# Editing a nanobody against an HTH LytTR-type domain

The surface covered by this nanobody was a patchwork of short helices, strands and loops, with polar and hydrophobic side chains intermixed. It belongs to an HTH LytTR-type domain-containing protein from Eubacteriales.

Target sequence: MTQTSISRRKNTVFFRKDGRIILLDIHDIIYIEHHSRTIFLHTVRGVFLIPYMTLCAIHERLGNDFLCQCHKSYLVNPIYVEQFIRSRNVIILKNYFGNVSVGRHYRKSFLENMHYN

Starting nanobody: QVQLAETGGGLVQPGGARTLSCAASESIEDMFAMGWYRQAPGKPRELVAEIFSSGYKRYGDSLKGRFTISRDNAANTVNLQMNNLAPEDTALYYCNAFVAVDGKFYFYWGQGTQVTVSS

The two are predicted to dock like this:
């Protein structure tokens, strides 16, 4: 049986798989994607998979101090947001890390949590 | 409300060095991250360096090794040491601060300081 778990202490994320532990810094996490009952943790060090975890569960485990939900299937780290394209409901990520969709039901709350000066 | 003031820009010869300083109106110990971005005319703004409250640092891909970011808590500044400057480093350099409070995310920018490397 594959055992996969994730936890956080301060700014360190502990990703555990089959007795191995990988230490990640929360600042390395770019965005989190959920599909096919699997969490895809997109980081500057690669993608880490956590099967059978919901978006709500990983958000609770990692905390809301650096992740903002922008879609039913996405959490984004706001420090990686380069641009939001209103006509397409798409976030462009910094450093060519790709794009993340913004769900229509999440658009207002996402924008209200982002305070640019 | 956080106000940021950059200093240290100016004209420099190729191969030269320069230190930029960003003074903050609030304690830098309360900020999740502070950093430096730069923008040359006609180009998008790009990351130069960031330093997080944890002490974690990151740098733009092509800048690693020549630039060093640091905090000075006594002076309440974040500093960027730039070495071996080249004409392609010519840009307006902006200080930035990131504060996260109660699930809300605040981004503050300075007015920028110009660094010009003569060709």
């Amino acid at each position: 049986m594959t055992q996969t778990s994730i936890s956080r202490r301060k700014n360190t994320v502990f990703f555990r798989k089959d007795g191995r532990i990988i230490l990640l810094d929360i600042h390395d996490i770019i965005y989190i994607e959920h599909h096919s009952r699997t969490i895809f943790l997109h980081t500057v060090r690669g993608v880490f998979l956590i099967p059978y975890m919901t978006l709500c569960a990983i958000h609770e485990r990692l905390g809301n101090d650096f992740l903002c939900q922008c879609h039913k299937s996405y959490l984004v780290n706001p420090i990686y947001v380069e641009q939001f394209i209103r006509s397409r409901n798409v976030i462009i990520l910094k450093n060519y890390f790709g794009n993340v969709s913004v769900g229509r039901h999440y658009r207002k709350s996402f924008l209200e949590n982002m305070h640019y000066n | 409300q956080v106000q940021l003031a950059e200093t240290g820009g100016g004209l420099v010869q190729p191969g030269g060095a320069r230190t930029l300083s960003c003074a903050a109106s609030e304690s830098i110990e309360d900020m999740f991250a502070m950093g430096w971005y730069r923008q040359a005319p006609g180009k998008p703004r790009e990351l130069v360096a960031e330093i997080f409250s944890s002490g974690y640092k990151r740098y733009g891909d092509s800048l690693k090794g020549r630039f060093t970011i640091s905090r000075d808590n006594a002076a309440n500044t974040v500093n960027l040491q730039m070495n071996n400057l080249a004409p392609e480093d010519t840009a307006l350099y902006y200080c930035n601060a990131f504060v996260a409070v109660d699930g809300k995310f605040y981004f503050y920018w300075g007015q920028g300081t110009q660094v010009t490397v003569s060709s």

All structures and outcomes here came from prediction, and none was measured at the bench. Numbering runs sequentially along each chain, without an antibody scheme. Each variant was made from the working design, the best so far, and compared with it. Edits always refer to the nanobody, which began without a reliable pose on the target.

## Phe107Leu

Phe107, in CDR3, had no assignable contacts when its ring was exchanged for an aliphatic branch. The variant came out about level in the prediction, and its placement remained uncertain.

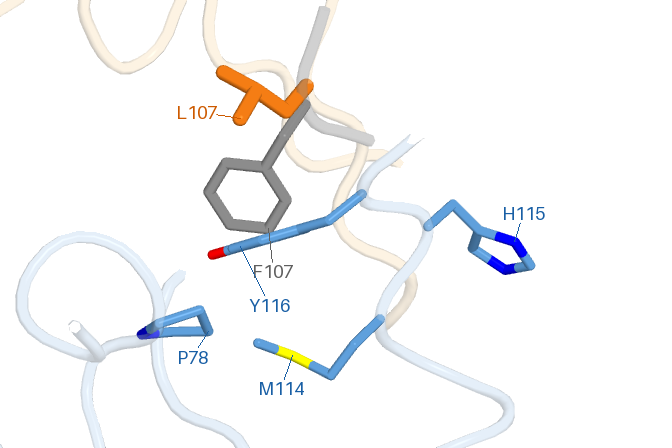
Phe107Leu near target Pro78, Met114, His115 and Tyr116, with the old side chain gray, the new one orange and target residues blue. The close-ups each come from a single predicted structure, whose polar contacts are dashed; the description keeps to bonds found in a majority of the models.

## Phe105Leu

The same exchange was made at CDR3 Phe105, whose partners were also unknown. This one came out behind. No dependable pose emerged, though the loss hinted that the ring mattered.

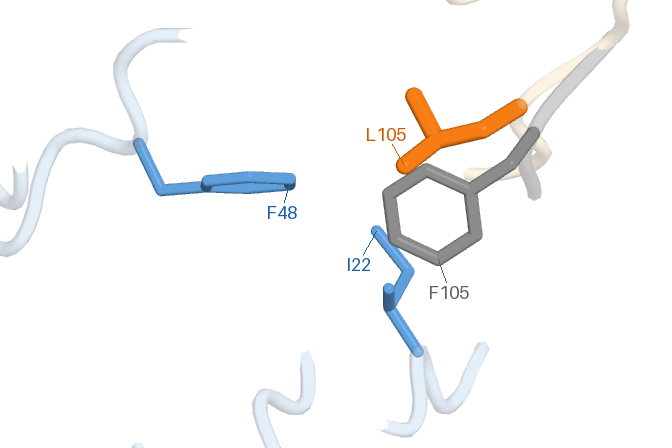
Phe105Leu with target Ile22 and Phe48, the old binder overlaid on the new pose.

## Phe107Tyr

A hydroxyl was added to the unplaced Phe107 ring. The prediction put the variant behind, again with no clear pose. Since leucine had been tolerated, the position may have disliked the extra polarity or length.

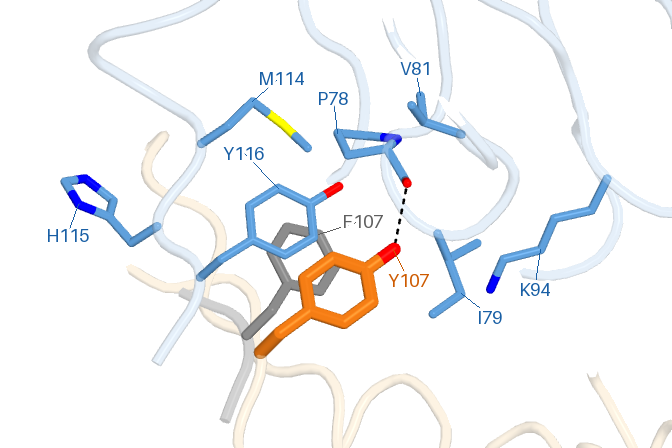
Phe107Tyr near target Pro78, Ile79, Met114 and Tyr116.

## Tyr106Ser

CDR3 Tyr106, with no known partner, was cut down to serine. Its standing scarcely moved, although an unsettled complex could reveal little about the ring's role.

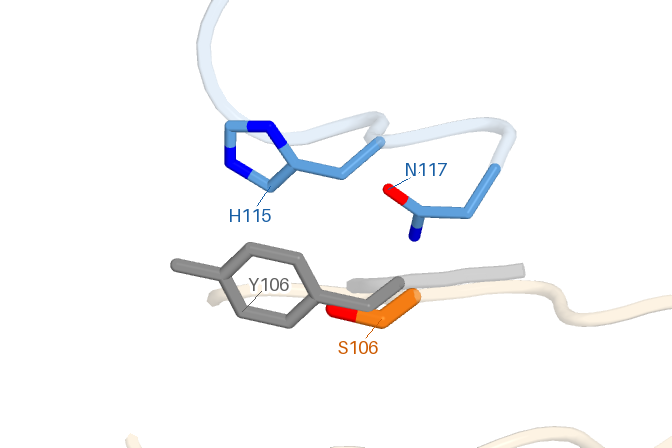
Tyr106Ser near target His115 and Asn117.

## Phe105Gln

A polar amide replaced Phe105, still without defined contacts. The variant fell behind and found no firm placement. As with leucine, losing the aromatic ring was a plausible cause.

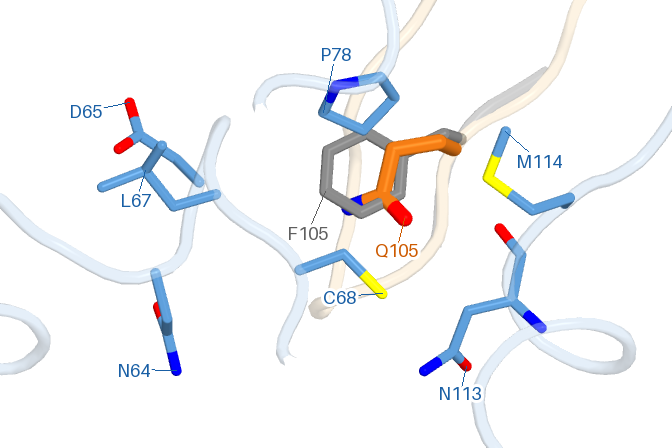
Phe105Gln near target Asp65, Cys68, Pro78 and Met114.

## Phe52Asp + Phe107Met

Two unplaced rings changed together, Phe52 in CDR2 to an acid and Phe107 to a flexible thioether. The pair came out behind. The pose stayed doubtful, and the cost could not be assigned to either edit.

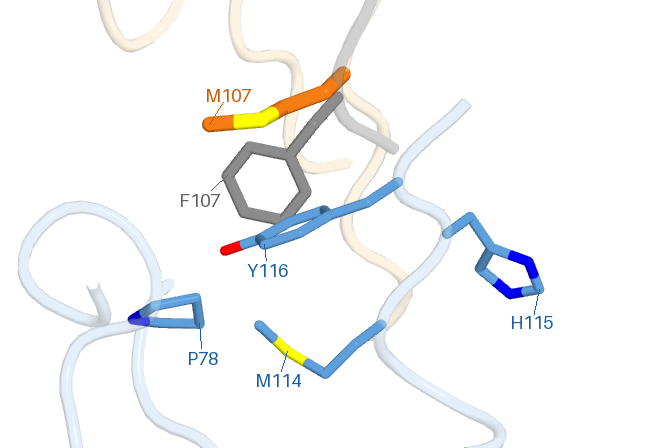
Phe107Met near target Pro78, Met114, His115 and Tyr116.

## Ala100His

CDR3 Ala100, whose surroundings were undetermined, took on an imidazole ring. The prediction was essentially unchanged, and no trustworthy contacts appeared.

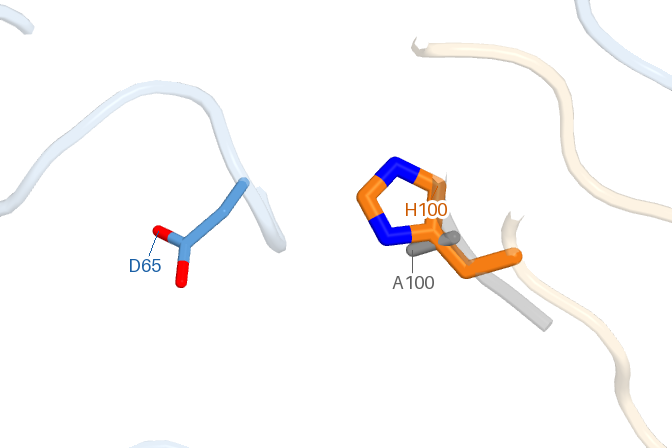
Ala100His near target Asp65.

## Phe52Leu

Phe52, still without assigned partners, became a smaller hydrophobe. The result was roughly a tie, with the complex unresolved.

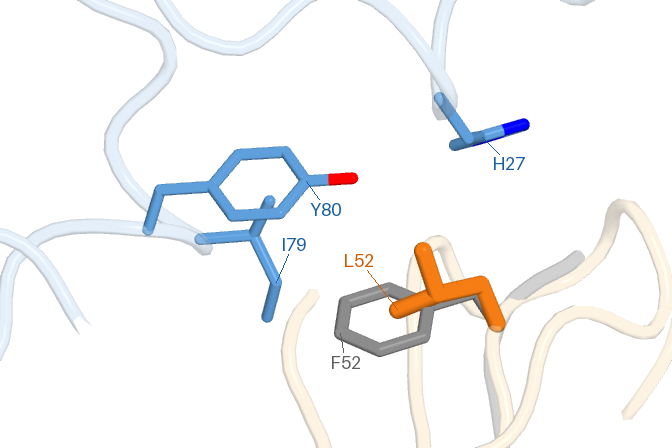
Phe52Leu with target His27, Ile79 and Tyr80, the old binder overlaid on the new pose.

## Phe52Leu + Tyr106Leu

Leucine replaced both Phe52 and Tyr106, neither yet located on the target. This variant came out behind, without a credible pose. Phe52Leu alone had been neutral, so suspicion fell on Tyr106Leu or the combination.

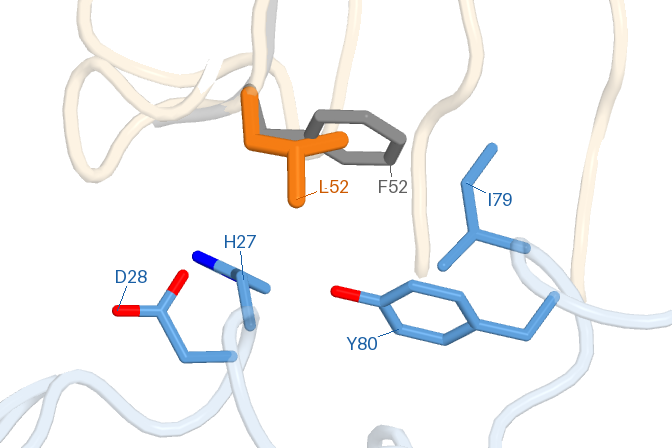
Phe52Leu with target His27, Asp28, Ile79 and Tyr80, the old binder overlaid on the new pose.

## Phe32Asn

In CDR1, Phe32 had no established contacts and was changed to a small amide. The variant came out ahead in the prediction and became the working design. The nanobody now had a defined pose, yet Asn32 made no lasting contact with the target, so direct interactions did not explain the gain. The bulky ring may have hindered the approach or favored another loop shape.

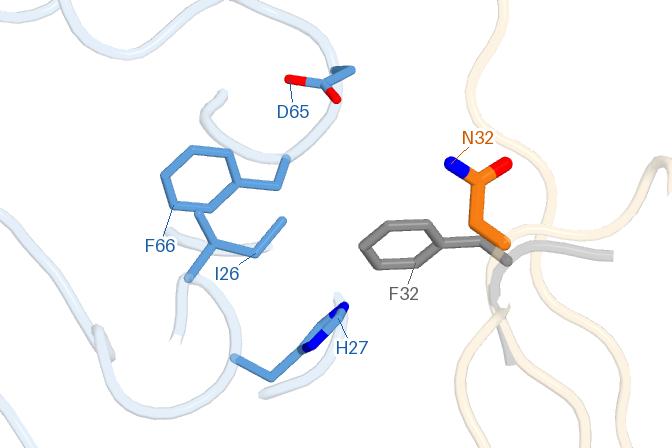
Phe32Asn with target Ile26, His27, Asp65 and Phe66.

## Ala100Leu + Phe105Asn

Ala100 only grazed target Asp65. Phe105 lay against target Asp65, Phe66, Cys68, Pro78, Asn113 and Met114, and its backbone hydrogen-bonded to the backbones of Asn113 and His115. With leucine and asparagine in their places, the variant dropped far behind, and the pose became unreliable. Taking a ring out of that largely hydrophobic pocket seemed the likelier cause, although the edits were not separated.

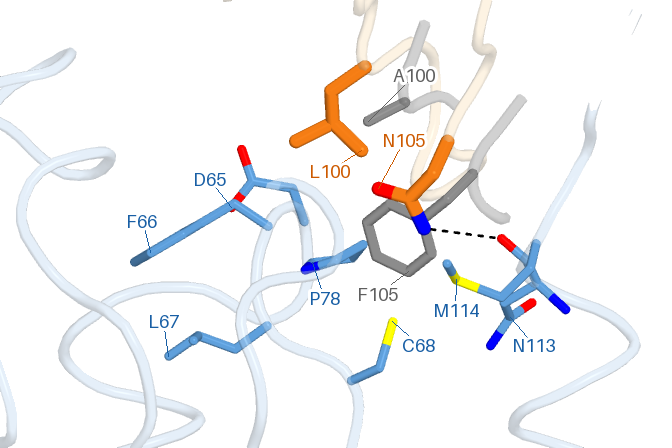
Phe105Asn and Ala100Leu near target Asp65, Phe66, Cys68, Pro78 and Met114.

## Phe52Trp + Asp102Glu

Phe52, which rested on target His27 and Ile79, was enlarged, and CDR3 Asp102, with no persistent contact, was lengthened. The variant finished about even and was not kept. Trp52 retained both partners and Glu102 gained none, suggesting room for a larger ring but no reward for it.

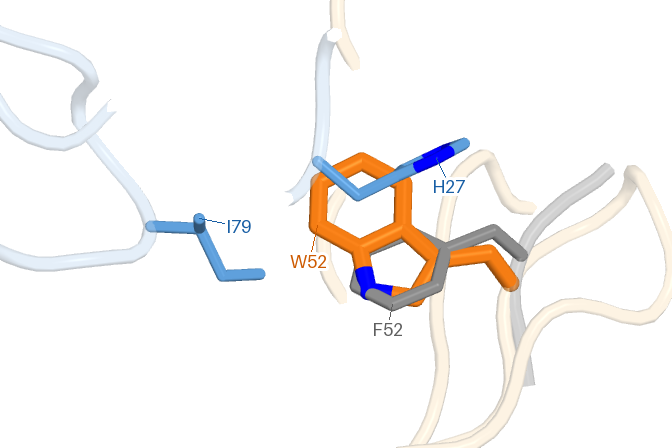
Phe52Trp near target His27 and Ile79.

## Tyr56Phe + Gly103Phe

CDR2 Tyr56 hydrogen-bonded to target Asp28, while CDR3 Gly103 brushed target Asn64 and Asn113. Both became phenylalanine, and the prediction placed the variant behind. Phe56, lacking the hydroxyl, only skimmed Asp25 and Asp28, and Phe103 leaned on Asn64. The lost hydrogen bond, the lost flexibility of glycine, or both could have been responsible.

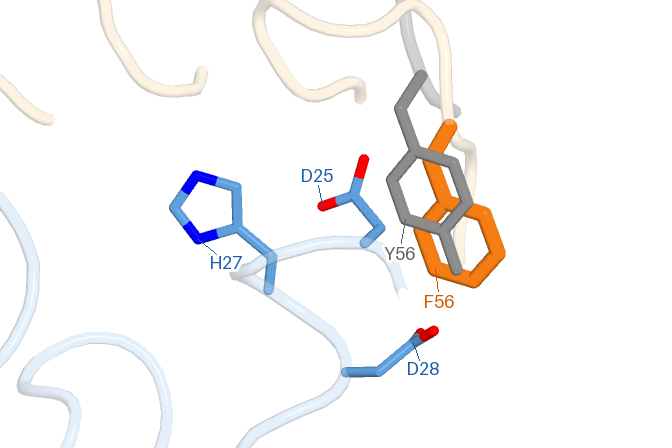
Tyr56Phe near target Asp25, His27 and Asp28.

## Ser53Gly + Ala100Ser

CDR2 Ser53, in marginal contact with target Asn11, lost its side chain, and Ala100, at the edge of target Asp65, gained a hydroxyl. Together they came out ahead, and both were carried forward. Gly53 had no regular partner, whereas Ser100 sat against Asp65 and hydrogen-bonded to its backbone. The backbone of framework Trp109 also gained a hydrogen bond to target Asn117. A small polar group at position 100 may have steadied CDR3, but neither edit was tested alone.

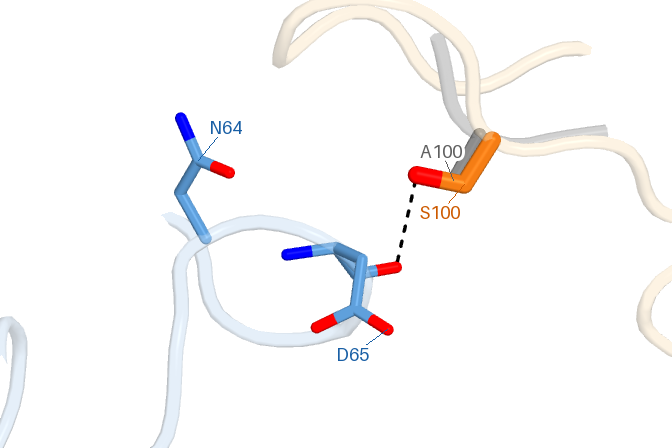
Ala100Ser near target Asn64 and Asp65.

## Ala33Leu

CDR1 Ala33 just reached target Ile79 and was extended to leucine. The prediction put this variant ahead, making it the working design. Leu33 packed against Ile79, and nanobody Phe98 now did too, although nanobody Arg58 stopped packing against target Tyr80. The longer side chain probably filled a gap and completed a hydrophobic cluster around the isoleucine.

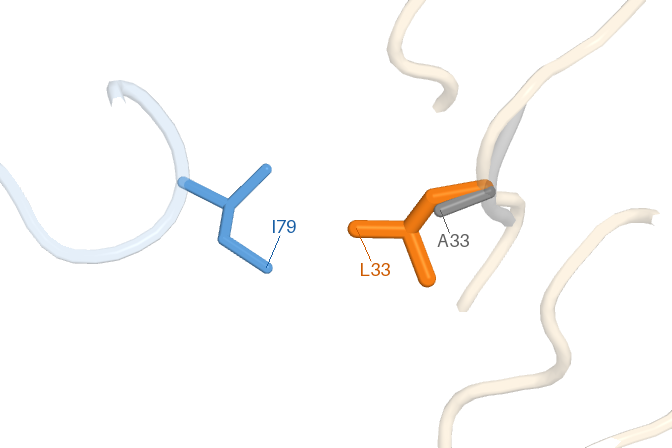
Ala33Leu near target Ile79.

## Phe105Pro

Proline replaced Phe105, which nestled among target Phe66, Cys68, Pro78, Asn113 and Met114 and paired its backbone with Asn113 and His115. The variant came out far behind, with no dependable pose. Like the other replacements here, proline removed the aromatic ring. It also lacks a backbone NH, so it probably disrupted the strand-like pairing as well.

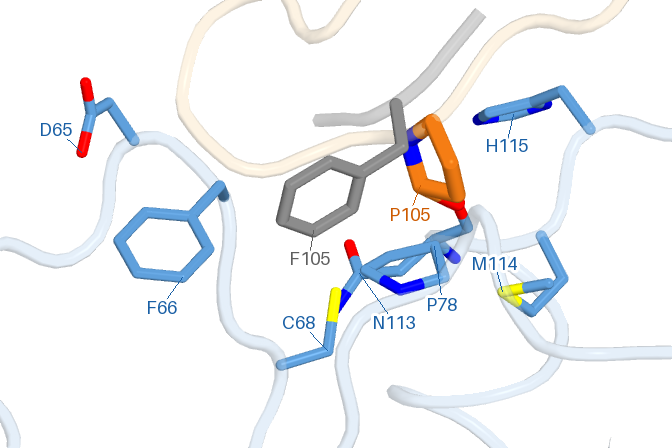
Phe105Pro near target Phe66, Cys68, Pro78, Asn113, Met114 and His115.

## Ser100Lys + Tyr106Asn

Ser100, hydrogen-bonded to the backbone of target Asp65, became lysine, and Tyr106, lying on target His115, became asparagine. The prediction left the pair far behind. The nanobody could no longer be placed with confidence. Losing the serine's hydrogen bond or the tyrosine's packing might each have contributed, and a positive charge near Asp65 evidently did not compensate.

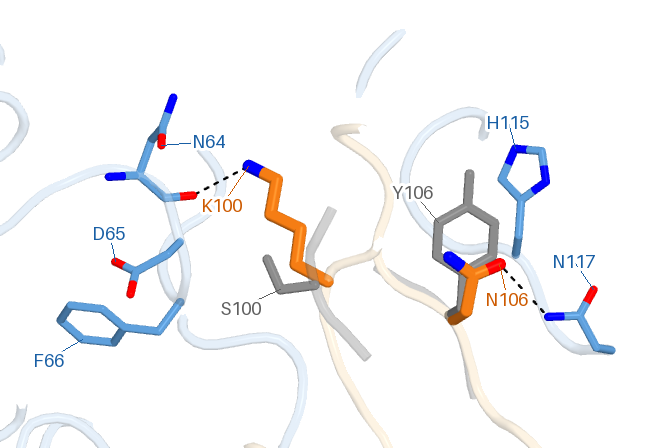
Ser100Lys and Tyr106Asn near target Asn64, Asp65, Phe66, His115 and Asn117.

## Tyr106Lys

Tyr106 alone was changed, putting a cationic chain where its ring had met target His115. This variant trailed by a wide margin. Lys106 still packed on His115, and nanobody Lys104 gained contacts with His115 and Asn113, including a hydrogen bond to the latter. Nanobody Tyr56 lost its packing on target His27. These shifts did not account for so large a drop. An aromatic ring may have suited the histidine better once the pose was established, which the earlier neutral serine variant could not have shown.

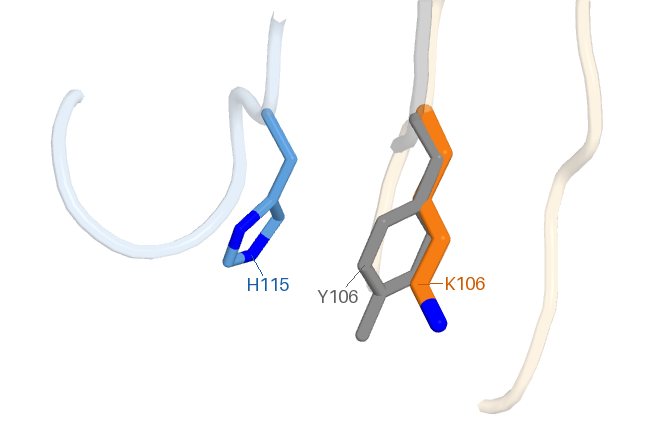
Tyr106Lys near target His115.

## Met31Phe + Phe105Pro

CDR1 Met31, which had no consistent target contact, became phenylalanine, while proline replaced Phe105 in its pocket by target Phe66, Pro78 and Met114. The variant came out far behind and lost its defined pose. Phe105Pro had done as much alone, so Met31Phe offered no evident rescue.

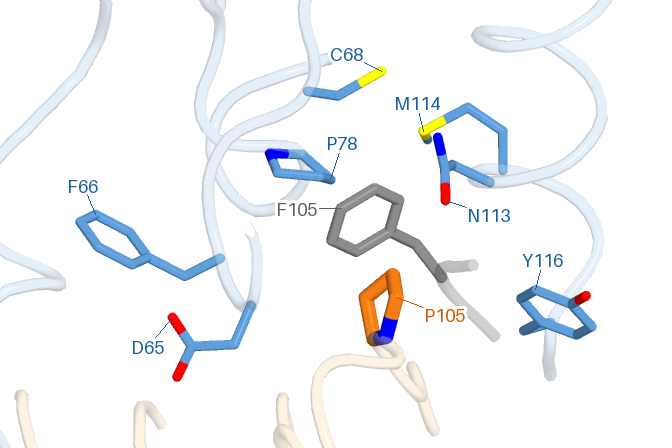
Phe105Pro near target Phe66, Cys68, Pro78, Asn113 and Met114.

## The final design

The best design carried Phe32Asn + Ala33Leu + Ser53Gly + Ala100Ser. It came out far ahead of the start in the prediction, with a confidently modelled interface.

Final nanobody: QVQLAETGGGLVQPGGARTLSCAASESIEDMNLMGWYRQAPGKPRELVAEIFGSGYKRYGDSLKGRFTISRDNAANTVNLQMNNLAPEDTALYYCNAFVSVDGKFYFYWGQGTQVTVSS

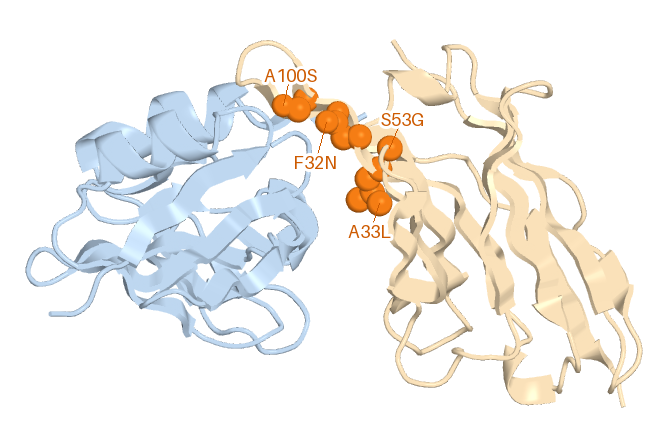
The final complex, with the target pale blue, the nanobody pale orange and side chains that differ from the start as orange spheres.

## What this target wants from a binder

The predictions favored a CDR3 running alongside the target's C-terminal residues, with backbone hydrogen bonds from nanobody Phe105, Phe107 and Trp109 to target Asn113, His115 and Asn117. They most clearly favored phenylalanine at 105, in the pocket around target Phe66, Cys68, Pro78 and Met114, since every variant that replaced it fell behind. Tyrosine suited 106, against target His115, and a nonpolar side chain suited 107, against target Pro78, Met114 and Tyr116.

A second hydrophobic patch centered on target Ile79, covered by nanobody Leu33, Phe52 and Phe98, with some latitude in size at 52. Polar contacts ringed these patches. Nanobody Ser100 bonded to the backbone of target Asp65, and nanobody Tyr56 to target Asp28. Two positions were never edited: nanobody Arg58 formed a salt bridge with Asp28 and hydrogen bonds to His27 and Tyr80, and nanobody Tyr37 bonded to target Lys94.

The predictions argued against phenylalanine at 32, proline or other substitutes at 105, lysine at 106 and tyrosine at 107. Leucine or lysine at 100 and removal of the Tyr56 hydroxyl also looked unfavorable, but were tried only alongside other edits.